# A nanobody interface with bacterial ribosomal protein uL13

The nanobody covered a surface of bacterial large ribosomal subunit protein uL13 formed by helices and neighbouring loops, where aromatic and aliphatic side chains lay among arginines and lysines. All structures and binding outcomes described here were computed, with no measurements behind them.

Target sequence: MDTLSYKTISVSKEAAREQKEWVVIDATDQVVGRLASKVAKLIRGKYKPNFTPNQDCGDNVIIINAAKVKFTGKKETDKVYTRYTGYPGGQRFSTPAELRKTPYGVERFLKHAVKGMLPKGPLGRSLLNNLYIYEGTEHKHEAQKPKAIDINQYK

Starting nanobody: QVQLVETGGGSVQAGDSLTLSCAASERTDSIVIMGWYRQVPGKEREPVAALDVDYGDTNYADSVEGRFTISRDNAKNTMYLRMSSLKPEDTAVYYCAAFGIDRDGYLFSYWGQGTQVTVSS

Folding the sequences together gives this model.
């Protein structure tokens, strides 16, 4: 006799916290938009069988080599084009080199891309605290024994 | 398409205060950083102040730190640069800029046409 049919599984806050893992993703050559989508799913726990939309069911995600991420349009010329549209302050096409002239680096742009795919409000803000982005190869979470994953295996 | 319009420039005396405004023509979730740049004729455009749209933290050039304050009114889609204790060396064309990434991963920037600030000794 199978009694599982009487069980509606909703992950308690305590059980979700105990299920949390630490994973490391290498951003080298990953396109920002696709990477951000997969990271958002990992942070939400959408890859887990007991996912509950209104709770933090996901993992802590470490991204390394963020400086080596690819942006859409990377193959275009480094020359900055100004297009006048008849309005004051025309739009400019940006490159990764131009982004590096800002004081904040790649980390803020990648984090913003992930944020845009998380729920708005307190849950989404809390989930974003589980994201850790590092420009180079080293991170500060060795004590948590994070598991390296191949993000290309995720959809 | 976002259009940035600077206002508030003008001529003032050394020691005076002046506030620049940068109005964005529309709200967009794709903007990550907004800031102010300035250019003296014959020199490259240099950063003055920047603000992270999501987290609100700010960054200032050493030459203006303590005298200039960048802020944003999210309801009006407007960024400000309050300039106090102005010096003749602050004379320049001031540009508002916004840097972002869209949902497809394209990097972009928007720039205003600039507003002149002239500080007389």
């Amino acid at each position: 006799m199978d009694t599982l049919s009487y069980k509606t599984i909703s992950v308690s806050k305590e059980a979700a916290r105990e299920q949390k893992e630490w994973v490391v993703i290498d951003a080298t050559d990953q396109v920002v938009g696709r990477l951000a989508s997969k990271v958002a799913k990992l942070i939400r726990g959408k890859y887990k069988p007991n996912f509950t939309p209104n709770q933090d069911c996901g993992d802590n995600v470490i991204i390394i080599n963020a400086a080596k991420v690819k942006f859409t349009g990377k193959k275009e010329t480094d020359k900055v084009y100004t297009r006048y549209t008849g309005y004051p302050g025309g739009q400019r096409f940006s490159t990764p080199a131009e982004l590096r002239k800002t004081p904040y680096g790649v980390e803020r742009f990648l984090k913003h891309a992930v944020k845009g795919m998380l729920p708005k409000g307190p849950l989404g803000r809390s989930l974003l605290n589980n994201l850790y982005i590092y420009e180079g190869t080293e991170h500060k979470h060795e004590a948590q024994k994070p598991k390296a994953i191949d993000i290309n295996q995720y959809k | 398409q976002v259009q940035l319009v600077e206002t508030g420039g003008g001529s003032v005396q050394a020691g005076d205060s002046l506030t620049l405004s940068c109005a964005a023509s529309e709200r967009t979730d794709s903007i990550v950083i907004m800031g102010w740049y300035r250019q003296v004729p014959g020199k490259e455009r240099e950063p003055v102040a920047a603000l992270d749209v999501d987290y609100g933290d700010t960054n200032y050039a050493d030459s203006v730190e303590g005298r200039f304050t960048i802020s944003r009114d999210n309801a009006k889609n407007t960024m400000y640069l309050r300039m106090s204790s102005l010096k003749p060396e602050d004379t320049a064309v001031y540009y508002c800029a916004a840097f972002g990434i869209d949902r497809d991963g394209y990097l972009f920037s928007y720039w205003g046409q600039g507003t002149q600030v002239t500080v007389s000794s």

Residues were numbered sequentially along each chain, without an antibody scheme. Each mutant was made from, and compared with, the running best.

## CDR3 and its neighbouring loops

With lysine in place of the binder's Phe108, the predicted interaction suffered greatly. This CDR3 residue had only grazed target Gln91, Arg92 and Ser94, yet the mutant could not be placed reliably. A positive charge near Arg92, or loss of the ring, may have been responsible.

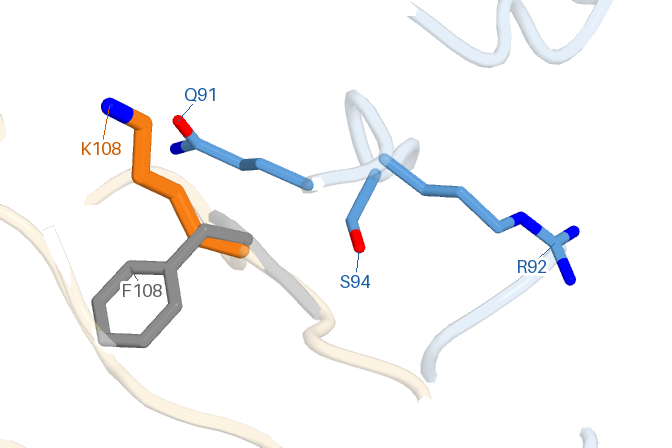
Lysine (orange) in place of Phe108 (gray), overlaid on the earlier pose, with target Gln91, Arg92 and Ser94 (blue). The close-ups each come from a single predicted structure, whose polar contacts are dashed; the text goes by what most predictions agree on, which may be fewer bonds.

Once tyrosine stood in place of Ile31 and lysine in place of Leu51, the nanobody became a much weaker predicted binder. The original residues, in CDR1 and CDR2, had merely brushed target His112 and Tyr104, respectively, so their contacts did not explain the result.

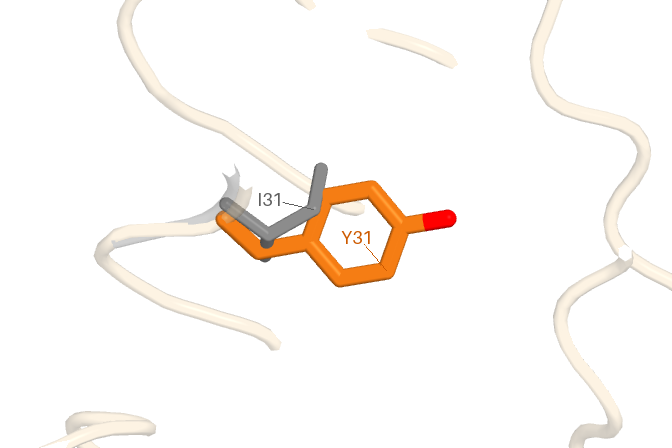
Tyrosine in place of Ile31, overlaid on the earlier pose.

For tyrosine in place of Val32 (CDR1) with leucine in place of Asp104 (CDR3), computed affinity was sharply diminished. Val32 had nestled against target Arg108, Phe109 and His112, while Asp104 made a backbone hydrogen bond to target Thr72. Tyrosine may have crowded its site, but neither substitution was isolated.

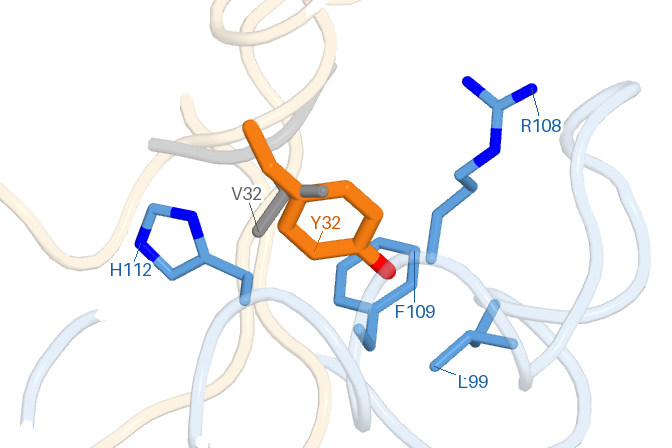
Tyrosine in place of Val32, overlaid near target Arg108, Phe109 and His112.

## The hydrophobic patch around target Phe109

Through methionine in place of Phe99 and phenylalanine in place of Leu107, both in CDR3, modelled affinity fell steeply. Phe99 had rested on target Phe109, and Leu107 on target Phe71, Ser94, Pro96 and Leu99. No dependable pose remained, suggesting that hydrophobicity without the matching shape was insufficient.

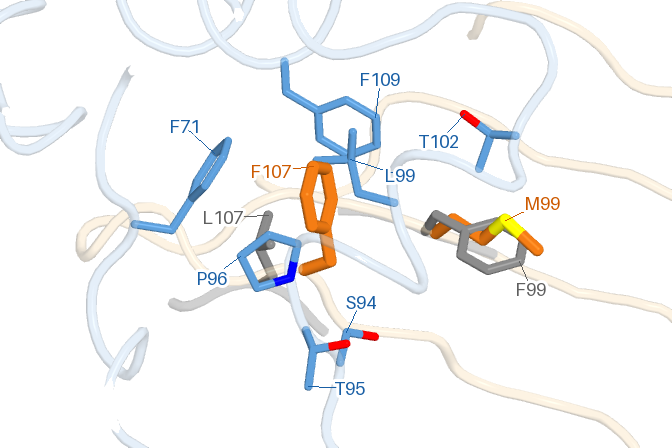
Methionine and phenylalanine in place of Phe99 and Leu107, overlaid near target Phe71, Leu99 and Phe109.

Carrying serine in place of Leu107, the nanobody was expected to bind far more weakly than the running best. Small, polar serine presumably could not cover the nonpolar surface of target Phe71, Pro96 and Leu99 as leucine had.

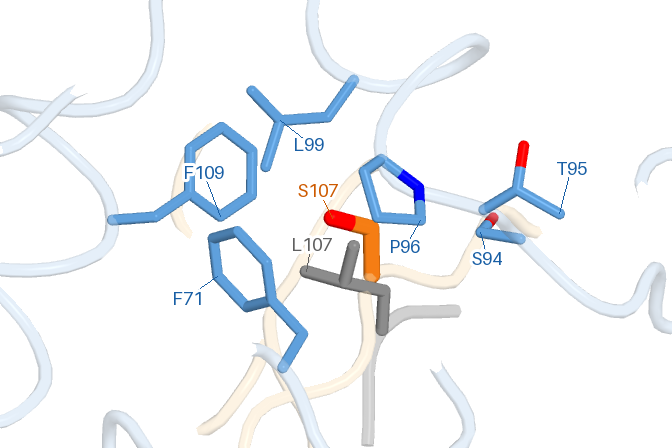
Serine in place of Leu107, overlaid near target Phe71, Pro96 and Leu99.

When tyrosine in place of the binder's Phe99 was examined, the prediction was greatly reduced binding. One hydroxyl added to the ring that had met target Phe109 left the pose uncertain, implying little tolerance for extra length or polarity.

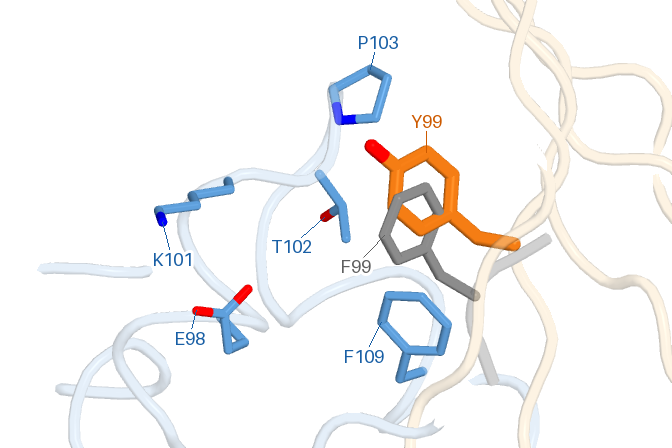
Tyrosine in place of Phe99, with target Lys101, Thr102 and Phe109.

With valine in place of Ile33 in CDR1, the predicted interaction benefited, and this mutant became the running best. Valine, shorter by one carbon, retained the packing against target Tyr104 and Phe109 while the pose shifted. The smaller branched side chain may have let the binder settle more comfortably against these rings.

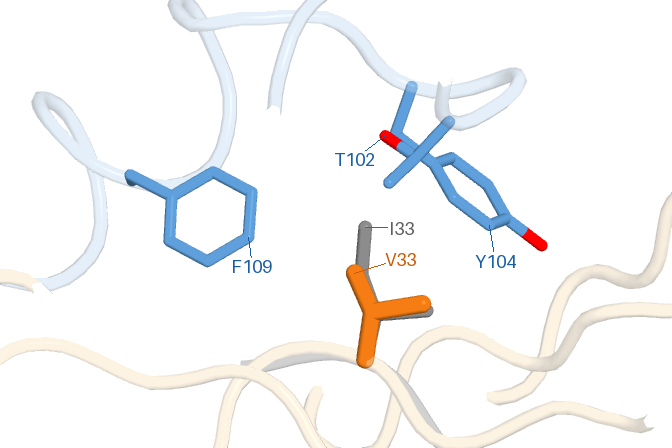
Valine in place of Ile33, with target Thr102, Tyr104 and Phe109.

## The basic rim and the flanks of CDR3

Once glycine was introduced in place of Asp54 and leucine in place of Gly100, the nanobody became a far weaker binder in the model. Asp54, in CDR2, had formed a hydrogen bond with target His112 and a salt bridge with target Lys115, which glycine could not supply. Gly100 had lightly touched target Phe109, and leucine there might also have strained CDR3.

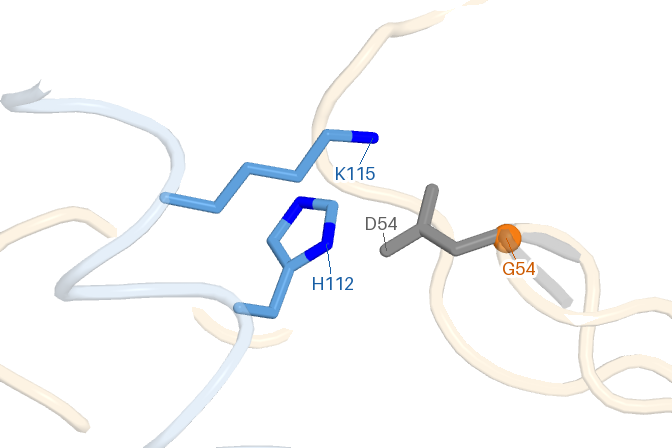
Glycine in place of Asp54, overlaid near target His112 and Lys115.

For aspartate in place of Tyr110 in CDR3, predicted affinity was greatly diminished. The tyrosine had lain against target Val80 in the running best, and the mutant found no convincing pose. Losing that packing may have gone uncompensated in this version of the loop.

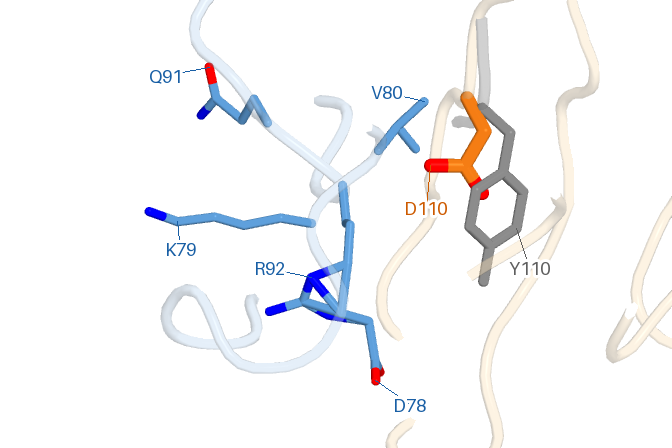
Aspartate in place of Tyr110, overlaid near target Val80, Gln91 and Arg92.

The binder was modified with glutamate in place of Asp54, and its computed affinity fell heavily. The salt bridge with target Lys115 survived, but the pose shifted, both this residue and binder Asp29 lost their hydrogen bonds to target His112, and binder Ile101 left target Phe71. Side-chain length apparently mattered even with charge preserved.

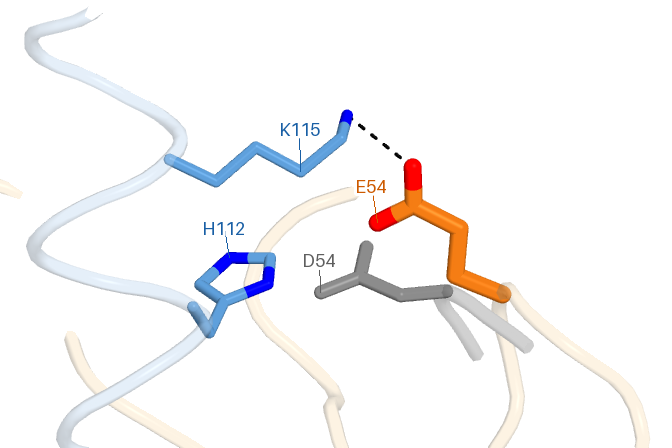
Glutamate in place of Asp54, with target His112 and Lys115.

Carrying glycine in place of Asp102 and valine in place of Leu107, the nanobody was predicted to bind much more weakly. Asp102 had paired with target Lys74, while Leu107 had packed against a patch including target Phe71, Leu99 and Phe109. Either the missing charge or the shorter side chain could have unsettled CDR3.

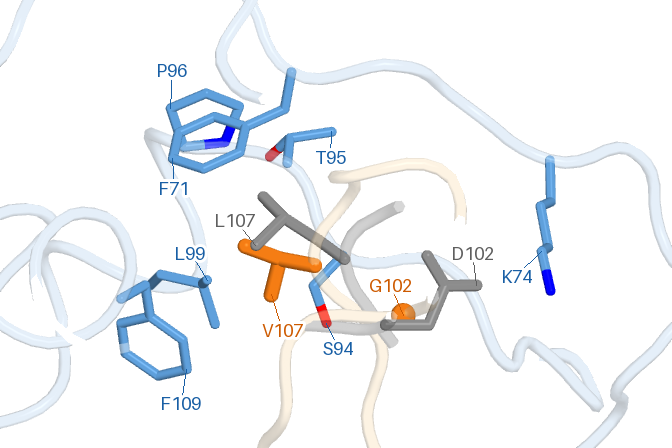
Glycine and valine in place of Asp102 and Leu107, overlaid near target Phe71, Lys74 and Leu99.

For serine in place of Tyr106 together with aspartate in place of Tyr110, the prediction was enhanced binding, and both passed into the running best. Tyr106 had lain along target Thr72, Gly73 and Lys74, whereas serine made no lasting contact. In the shifted pose, binder Asp110 and Asp102 formed salt bridges with target Arg92, although binder Arg27 also brought a like charge close to it. Since Asp110 alone had been detrimental, removing the Tyr106 ring may have freed CDR3 to reach this arrangement. Serine was never tried alone.

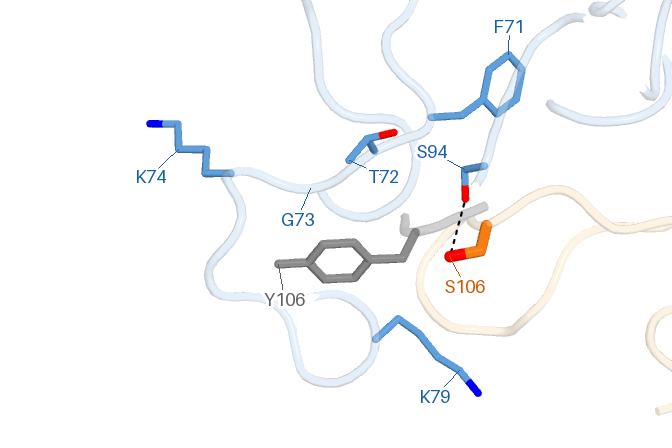
Serine in place of Tyr106, with target Thr72, Gly73 and Lys74.

With valine in place of Leu107 and glycine in place of Phe108, the modelled interaction suffered severely. Valine still met target Phe71, Leu99 and Phe109 and added a backbone hydrogen bond to Phe71, while binder Ser106 reached target Thr72. However, glycine gave up most of the packing against target Arg92, and binder Ile101 lost target Phe71. These losses seemingly outweighed the gains, though neither substitution could be singled out.

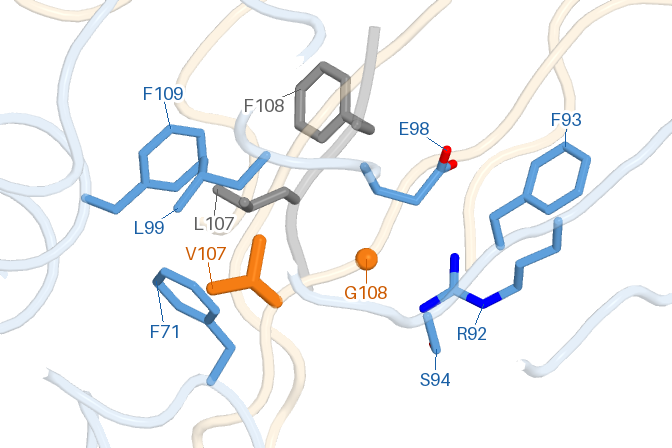
Valine and glycine in place of Leu107 and Phe108, with target Phe71, Arg92 and Phe109.

## The helix bearing target Arg108

Once lysine was introduced in place of Tyr55 in CDR2, the nanobody became a much weaker predicted binder. The ring had leaned on target Arg108 and Lys111. Lysine probably traded that packing for repulsion between positive charges.

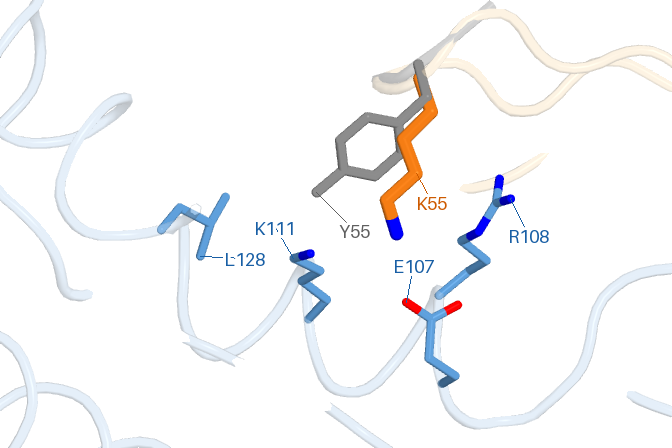
Lysine in place of Tyr55, overlaid near target Arg108 and Lys111.

For histidine in place of Asp57 with tryptophan in place of Phe99, expected affinity dropped far below the running best. Asp57, in CDR2, had made a salt bridge with target Arg108 and a backbone hydrogen bond to target Tyr104, while Phe99 had fitted against target Lys101, Thr102 and Phe109. Lost charge and excess bulk were both plausible causes.

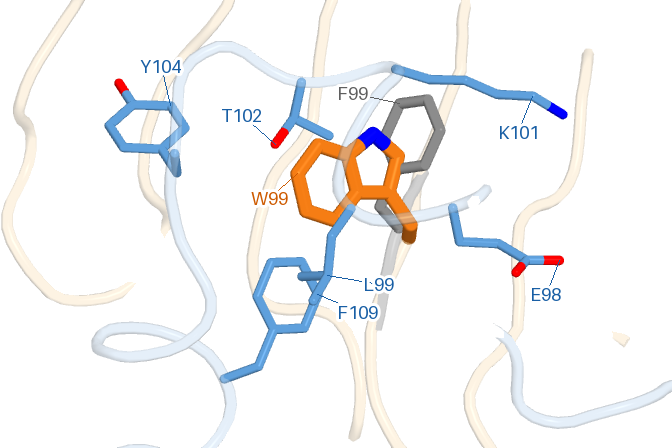
Tryptophan in place of Phe99, overlaid near target Lys101, Thr102 and Phe109.

Through isoleucine in place of Val32, the binder's predicted affinity fell sharply. Valine had sat among target Arg108, Phe109 and His112, and one extra carbon left no trustworthy pose. Like the earlier tyrosine mutant, this suggested a site with little spare room.

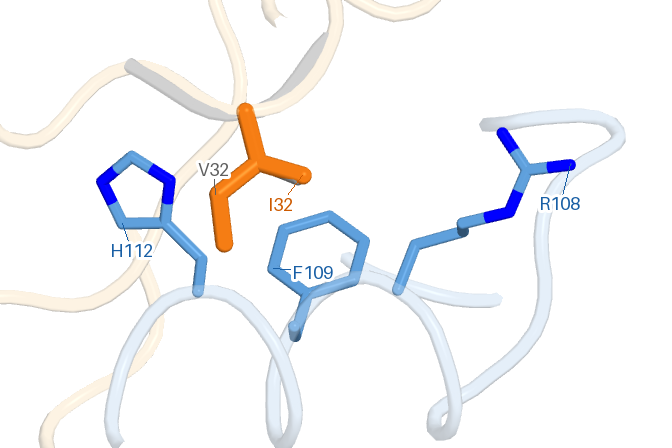
Isoleucine in place of Val32, overlaid near target Arg108, Phe109 and His112.

## The interface as a whole

The best design carried valine in place of Ile33, serine in place of Tyr106 and aspartate in place of Tyr110. It was predicted to bind far better than the start, with an interface modelled at moderate confidence.

Final nanobody: QVQLVETGGGSVQAGDSLTLSCAASERTDSIVVMGWYRQVPGKEREPVAALDVDYGDTNYADSVEGRFTISRDNAKNTMYLRMSSLKPEDTAVYYCAAFGIDRDGSLFSDWGQGTQVTVSS

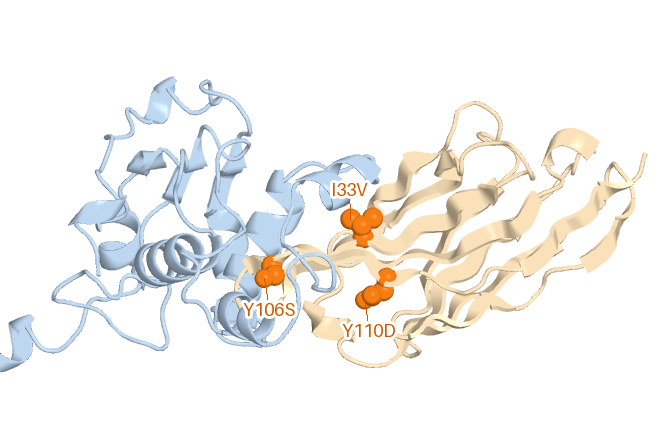
The final complex, with target pale blue, binder pale orange and substituted side chains as orange spheres.

The predictions favored closely sized hydrophobic residues around target Phe109: valines at binder positions 32 and 33, phenylalanine at 99 and leucine at 107. Around these, they favored binder aspartates facing target bases, with 52 and 57 at Arg108, 54 at Lys115 and His112, and 102 and 110 at Arg92. Asp110 was favored only alongside Ser106. The binder's aromatic Tyr55 and Phe108 were best retained against the target's long basic side chains. The predictions argued against added bulk at binder positions 32 and 99, reshaping 107, lengthening or removing the acid at 54, and lysine at 55 or 108, where the target was already positively charged.